The target is the Coat F domain-containing protein from Eubacteriales.

Target sequence: MQLNEIETKKVLDQGMLTRSVIETETAMKKCQLYNEMAKDPAVKGFFKEQAKALDDVVGHFKRGIVELQ

Starting minibinder sequence: NEPLSKETKDQFDALIARIEAGTLSSEELKAVVEQIKELLEGLDPNDLDVVQELAKINKALINFAIEHIGKGNYRTGATAYVGAIEINEFFV

Modelled complex:
Amino acid sequence: MQLNEIETKKVLDQGMLTRSVIETETAMKKCQLYNEMAKDPAVKGFFKEQAKALDDVVGHFKRGIVELQ
Amino acid sequence: NEPLSKETKDQFDALIARIEAGTLSSEELKAVVEQIKELLEGLDPNDLDVVQELAKINKALINFAIEHIGKGNYRTGATAYVGAIEINEFFV
Repeated sequence: MQLNEIETKKVLDQGMLTRSVIETETAMKKCQLYNEMAKDPAVKGFFKEQAKALDDVVGHFKRGIVELQ
Repeated sequence: NEPLSKETKDQFDALIARIEAGTLSSEELKAVVEQIKELLEGLDPNDLDVVQELAKINKALINFAIEHIGKGNYRTGATAYVGAIEINEFFV
């Protein structure tokens, strides 16, 4: 059984989105840890803001999954 | 540890402008991220000017990612947020 090109792209996009959610959530949690571990206030602030930004990206990937259904 | 030179800051700002234009392909974006990583070699991760440039770079990459995800360009969007994650490793 072979998928046509449209169906193949959808399956690839679904896999990409699912993987991206997992990877982005992991990166966000790492940034929370880096925020806790960093000693320089400027570096701590950087990771605090980065964790917020990555959480926002997770939300956009999750919305992409819903839209692709 | 040297202060961020004007030359290096201008190079960062030029690369930031390319990301902000929003027209880079996935391959071009990977090349830009590699150029940023090369510019970071030897810089002090605790230099305030360096931290500020990296914050601008990551903001540009995240905005790029969000915009492309919203358009359904998921591969290109993913490339941008991965680039931001790779640049975060400069502090680690």

Nothing here has been measured: structures and outcomes alike are computed predictions.

Round 1 makes two replacements in binder helix 4, where A78 grazes target M16, S20 and F61, and F91 rests against target V43, F46 and F47. Is A78L with F91I likely to strengthen binding?

Result: No, it probably weakens it, so the starting design remains the parent sequence. The variant cannot be placed reliably on the target. Leucine may crowd its site, or isoleucine may cover the aromatic patch poorly, but the effects cannot be separated.

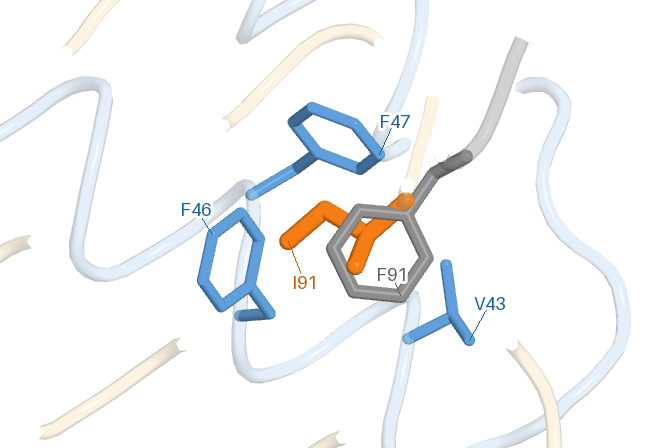
F91I, overlaid on the earlier design's pose, with the old side chain gray, the new one orange and target V43, F46 and F47 blue. Dashes in these pictures mark polar contacts in a single prediction; the text goes by what most predictions agree on, which may be fewer bonds.

In round 2, N88 of binder helix 4 lies against target F46, F47 and Q50. What is the expected binding outcome of N88A?

Result: Probably much improved binding, and N88A joins the parent sequence. Alanine touches only target F46, while the backbone of binder A84 gains a hydrogen bond to target Q50. Binder Y74 picks up target M16, and binder Y81 gains target L54 but loses its hydrogen bond to E23. Removing a polar amide from beside the aromatic rings may let the helix settle closer.

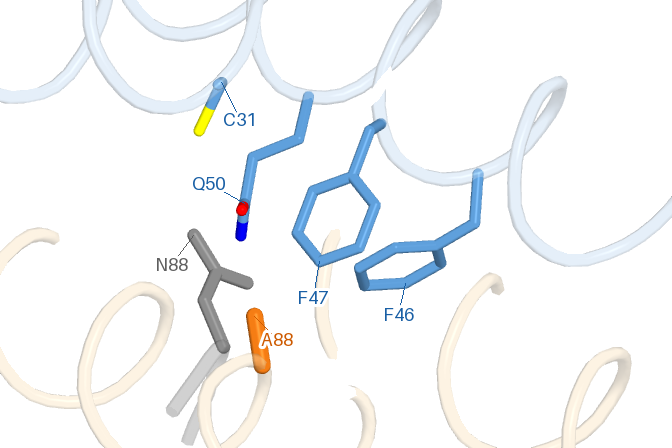
N88A with target C31, F46, F47 and Q50.

In round 3, I66 of binder helix 3 contacts target V57 and H60. Tell me whether the I66H variant is predicted to gain or lose affinity.

Result: It loses a great deal of predicted affinity and is dropped. No dependable bound arrangement emerges, so contacts cannot explain the loss, though the rigid ring may fit this site poorly.

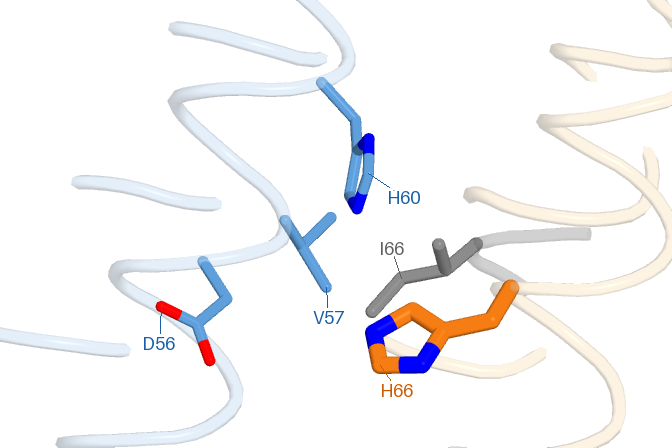
I66H with target D56, V57 and H60.

Round 4 concerns binder helix 4. Y81 hydrogen-bonds to target T24 and presses against T24, L54, V57 and F61, while binder V82 has no lasting target contact. Say whether Y81T with V82R is expected to hurt or help binding.

Result: It helps in the prediction, and both replacements enter the parent sequence. T81 keeps target T24 and V57, and R82 forms a salt bridge with target E23. Binder A55 and A78 now meet target F46 and F61 respectively, and binder Y74 trades target M16 for G64. A smaller residue at 81 may allow closer seating, but neither replacement is tested alone.

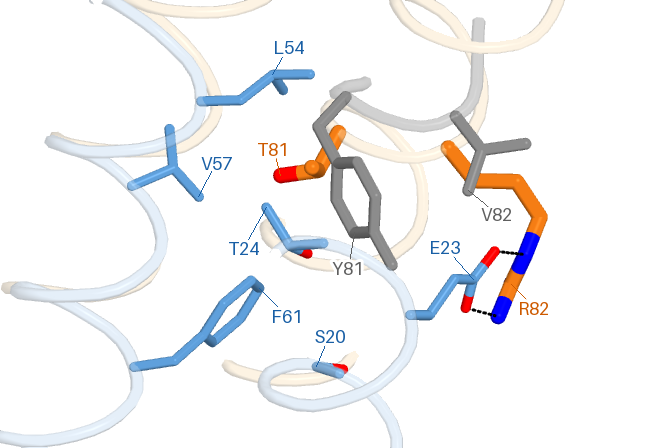
Y81T and V82R with target S20, E23, T24, L54, V57 and F61.

In round 5, binder V51 (helix 3) touches target A42, and binder T81 (helix 4) touches target T24 and V57. Should I expect V51I with T81I to leave binding intact, or change it?

Result: Expect it to stay intact; neither is kept. I51 adds target V43, I81 exchanges target T24 for F61, and binder I85 loses target L54. The gains and losses may cancel.

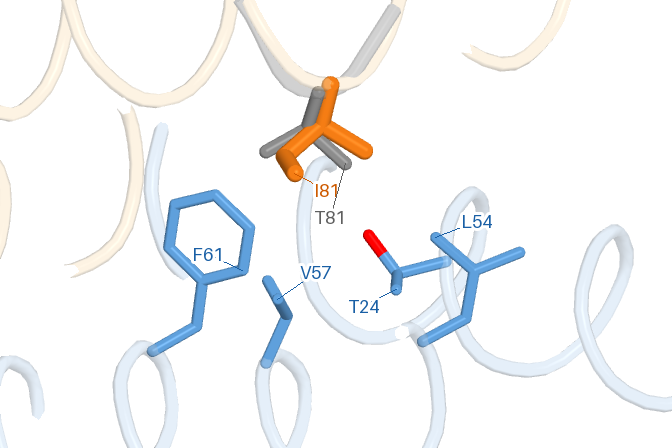
T81I with target T24, L54, V57 and F61.

In round 6, L54 of binder helix 3 only brushes target F46. Is L54F likely to strengthen binding?

Result: No, it probably weakens it, and the parent sequence stands. F54 settles against target F46, but binder A55 loses its contact there. The larger ring may obstruct the close approach of its own helix.

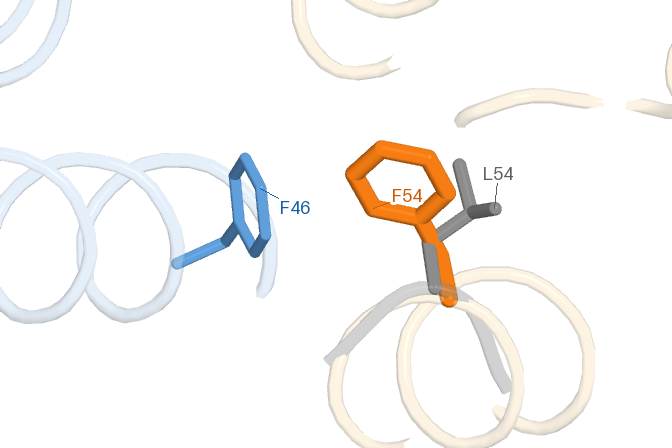
L54F with target F46.

In round 7, binder A55 (helix 3) meets target F46, and binder R75 (helix 4) lies against target M16. What is the expected binding outcome of A55Q with R75W?

Result: Probably unchanged binding, and neither is adopted. Each new side chain keeps its predecessor's partner, suggesting that these contacts tolerate quite different chemistry.

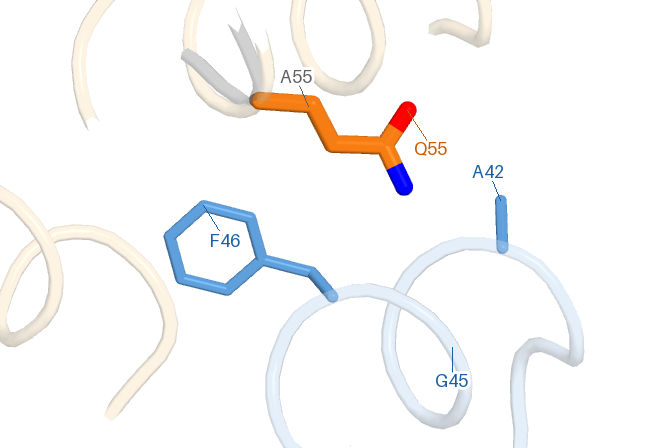
A55Q with target A42, G45 and F46.

In round 8, A84 of binder helix 4 hydrogen-bonds through its backbone to target Q50. Tell me whether the A84G variant gains or loses predicted affinity.

Result: Neither; predicted affinity is about the same, and alanine stays. Glycine preserves the hydrogen bond, which needs no side chain, so the methyl group seems to contribute little.

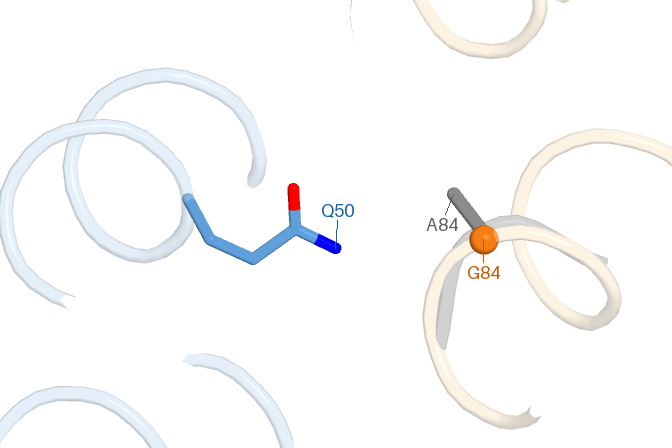
A84G with target Q50.

Round 9 involves binder helix 4, where A88 touches target F46 and F91 covers target V43, F46 and F47. Say whether A88S with F91Y is likely to hurt or help binding.

Result: Probably neither, and the parent sequence is unchanged. Both residues keep those partners, and S88 adds a hydrogen bond to target Q50, while binder A55 loses target F46. Retaining a small residue and an aromatic ring may be what preserves the fit.

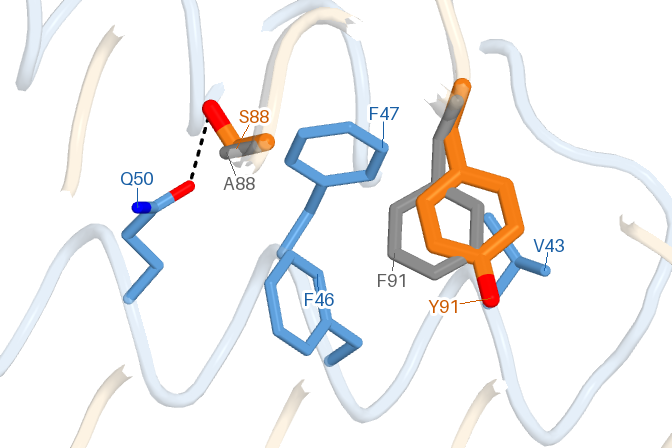
F91Y and A88S with target V43, F46, F47 and Q50.

In round 10, N46 in a binder loop makes glancing contact with target D40 and V43. Should I expect N46I to leave binding intact, or change it?

Result: It should leave predicted binding intact, and it is not retained. I46 rests on target D40, also in a loop, but a hydrophobic group presumably gains little beside a carboxylate.

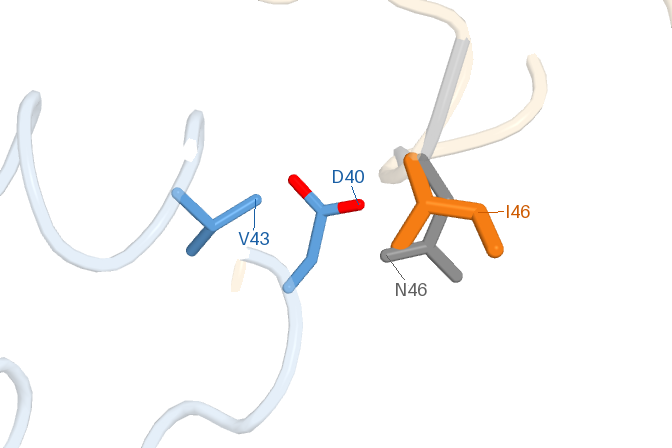
N46I with target D40 and V43.

In round 11, binder I66 (helix 3) sits against target V57 and H60, and binder A88 (helix 4) against target F46. Is I66H with A88I likely to strengthen binding?

Result: No, it probably weakens it, and both are discarded. H66 keeps the same partners, and I88 reaches target C31, F46, F47 and Q50. Target F46 gains binder V51 but loses binder N58. Binder A78 leaves target F61, and the backbone hydrogen bond from binder A84 to target Q50 disappears. Bulk at 88 may wedge the helices apart, although I66H was harmful alone and may share the blame.

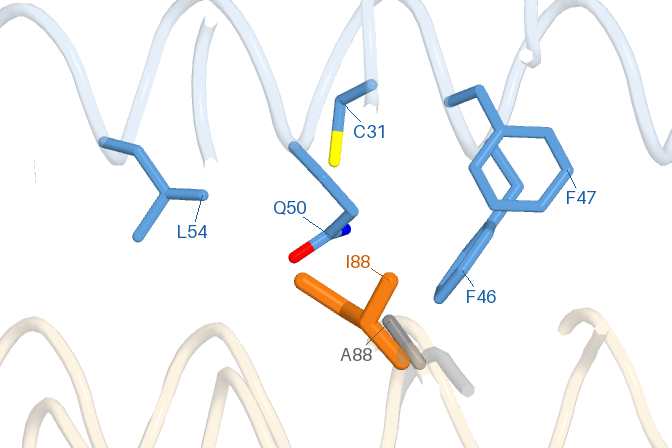
A88I with target C31, F46, F47, Q50 and L54.

In round 12, V51 of binder helix 3 contacts target A42. What is the expected binding outcome of V51W?

Result: Probably unchanged binding, so valine remains. W51 spreads over target V43, F46 and F47, and binder A88, E89 and V92 gain target Q50, Y34 and F47 respectively. However, binder F91 loses target V43 and F46, and binder N58 loses its hydrogen bond to target Q50. Tryptophan seems largely to take over surface that was already covered.

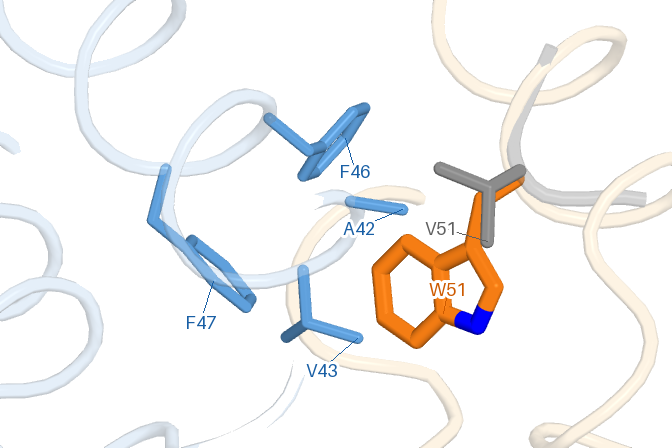
V51W with target A42, V43, F46 and F47.

Round 13 returns to I66 of binder helix 3, which leans on target V57 and H60. Tell me whether the I66N variant is expected to gain or lose affinity.

Result: Neither; computed affinity holds, and isoleucine is kept. N66 gives up target V57, retains H60 and hydrogen-bonds to D56. That bond may repay the lost packing, which suggests that histidine's difficulty is more than polarity alone.

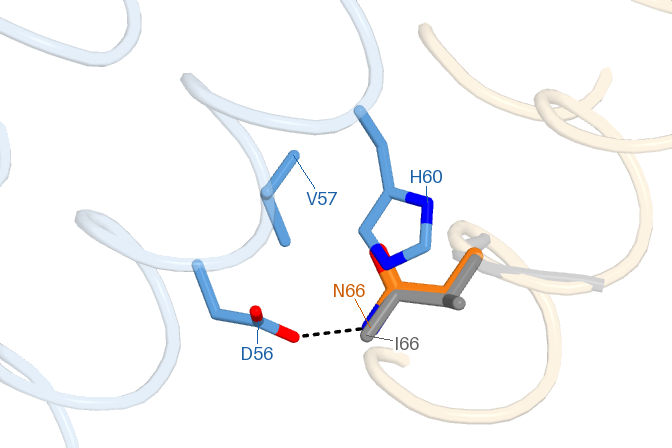
I66N with target D56, V57 and H60.

In round 14, binder A55 (helix 3) touches target F46, and binder T81 (helix 4) touches target T24 and V57. Say whether A55M with T81H is predicted to hurt or help binding.

Result: It hurts predicted binding, and neither is carried forward. M55 adds target E49, while H81 adds target F61 and a hydrogen bond to T24. These contacts do not explain the decline; burying a polar ring is one possible cost.

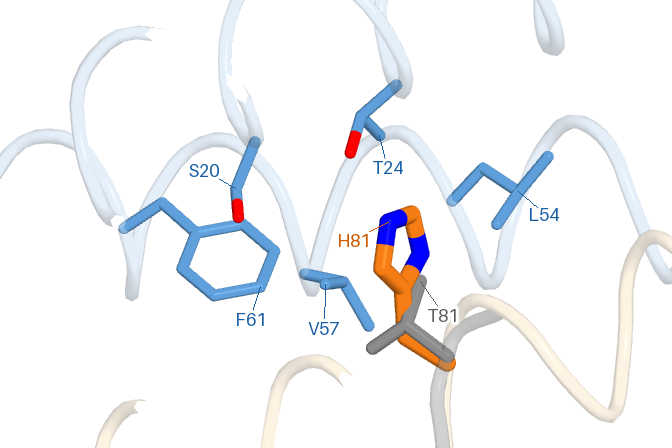
T81H with target S20, T24, L54, V57 and F61.

In round 15, binder T81 (helix 4) meets target T24 and V57, and V92, in the binder's terminal loop, meets target Y34. Should I expect T81I with V92I to leave binding intact, or change it?

Result: Expect no real change; the parent sequence stands. I81 again swaps target T24 for F61, and I92 adds target F47. Binder A55 and I85 lose target F46 and L54 respectively, and binder R82 comes near the like-charged target R19, which may offset the new packing.

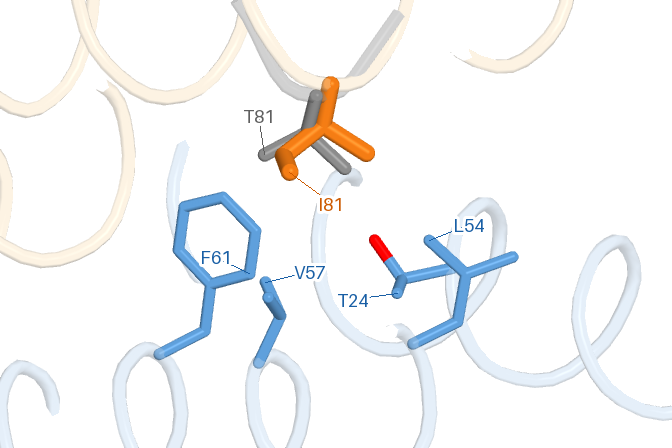
T81I with target T24, L54, V57 and F61.

Round 16 alters binder helix 4, where R82 forms a salt bridge with target E23 and F91 lies across target V43, F46 and F47. Is R82N with F91R likely to strengthen binding?

Result: No, it probably weakens it, and both are dropped. N82 hardly reaches target E23, and R91 keeps only target F47. Binder A55 and N58 lose target F46, though binder A88 gains target Q50. Putting a charge on the hydrophobic patch is a plausible cause, but this round does not isolate it.

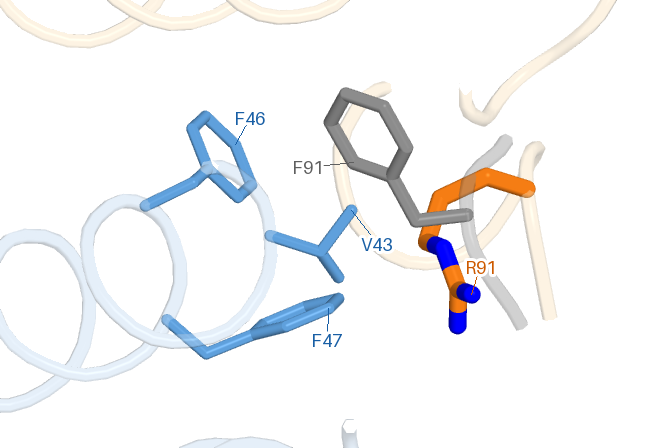
F91R with target V43, F46 and F47.

In round 17, binder loop residue N46 skims target D40 and V43. What is the expected binding outcome of N46K?

Result: Probably unchanged binding, and asparagine stays. Lysine only grazes target D40 and forms no salt bridge, perhaps because it is too mobile here to pair steadily.

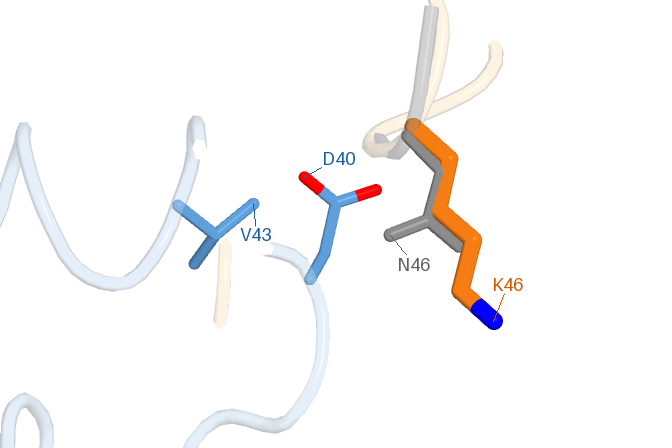
N46K with target D40 and V43.

In round 18, R82 of binder helix 4 pairs its charge with target E23. Tell me whether the R82M variant gains or loses modelled affinity.

Result: Neither; modelled affinity is about the same, and arginine is retained. Methionine scarcely contacts target E23, so the salt bridge appears dispensable. This hints that Y81T matters more in round 4 and F91R in round 16, without proving either.

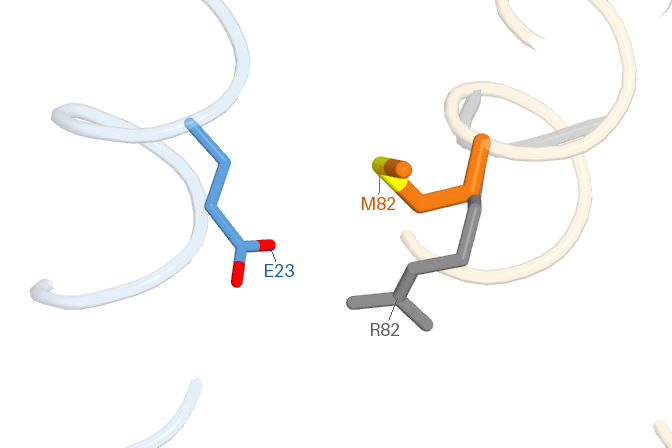
R82M with target E23.

The best design in the series carries N88A, Y81T and V82R. It is predicted to bind far better than the start, and its interface is modelled with confidence.

Final sequence: NEPLSKETKDQFDALIARIEAGTLSSEELKAVVEQIKELLEGLDPNDLDVVQELAKINKALINFAIEHIGKGNYRTGATATRGAIEIAEFFV

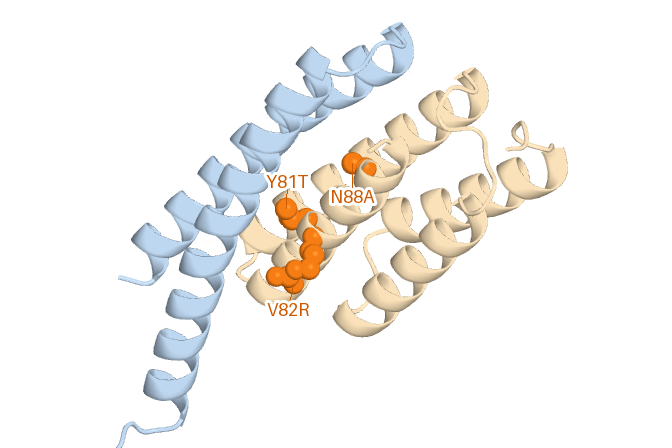
The whole final complex, with the target pale blue, the binder pale orange and the side chains changed by N88A, Y81T and V82R as orange spheres.

The predictions favor a binder that lays helices 3 and 4 closely against a largely hydrophobic, helical face of the target. On binder helix 3, V51, A55, N58, I62, I66 and I69 follow target A42, F46, Q50, A53, V57, H60 and F61. On binder helix 4, Y74, R75, A78, T81 and I85 cover target D13, M16, L17, T24, A27, L54, V57, F61 and G64. Binder A88, F91 and V92 meet the cluster of target Y34, V43, F46 and F47, and binder N58 and the A84 backbone hydrogen-bond to target Q50.

The clearest preference is for a small side chain at binder position 88. Paired replacements suggest an aromatic ring at 91 and a compact, branched residue such as threonine or isoleucine at 81. Position 66 accepts isoleucine or asparagine, and 82 accepts arginine or methionine, while the replacements tried at 46, 51, 75, 84 and 92 bring no evident benefit.

The predictions disfavor histidine at binder position 66 and phenylalanine at 54. Less certainly, since each comes with another replacement, they disfavor leucine at 78, methionine at 55, histidine at 81, asparagine at 82, isoleucine at 88, and isoleucine or arginine at 91. Overall, they favor side chains that let neighboring residues reach the target over larger ones that add contacts of their own.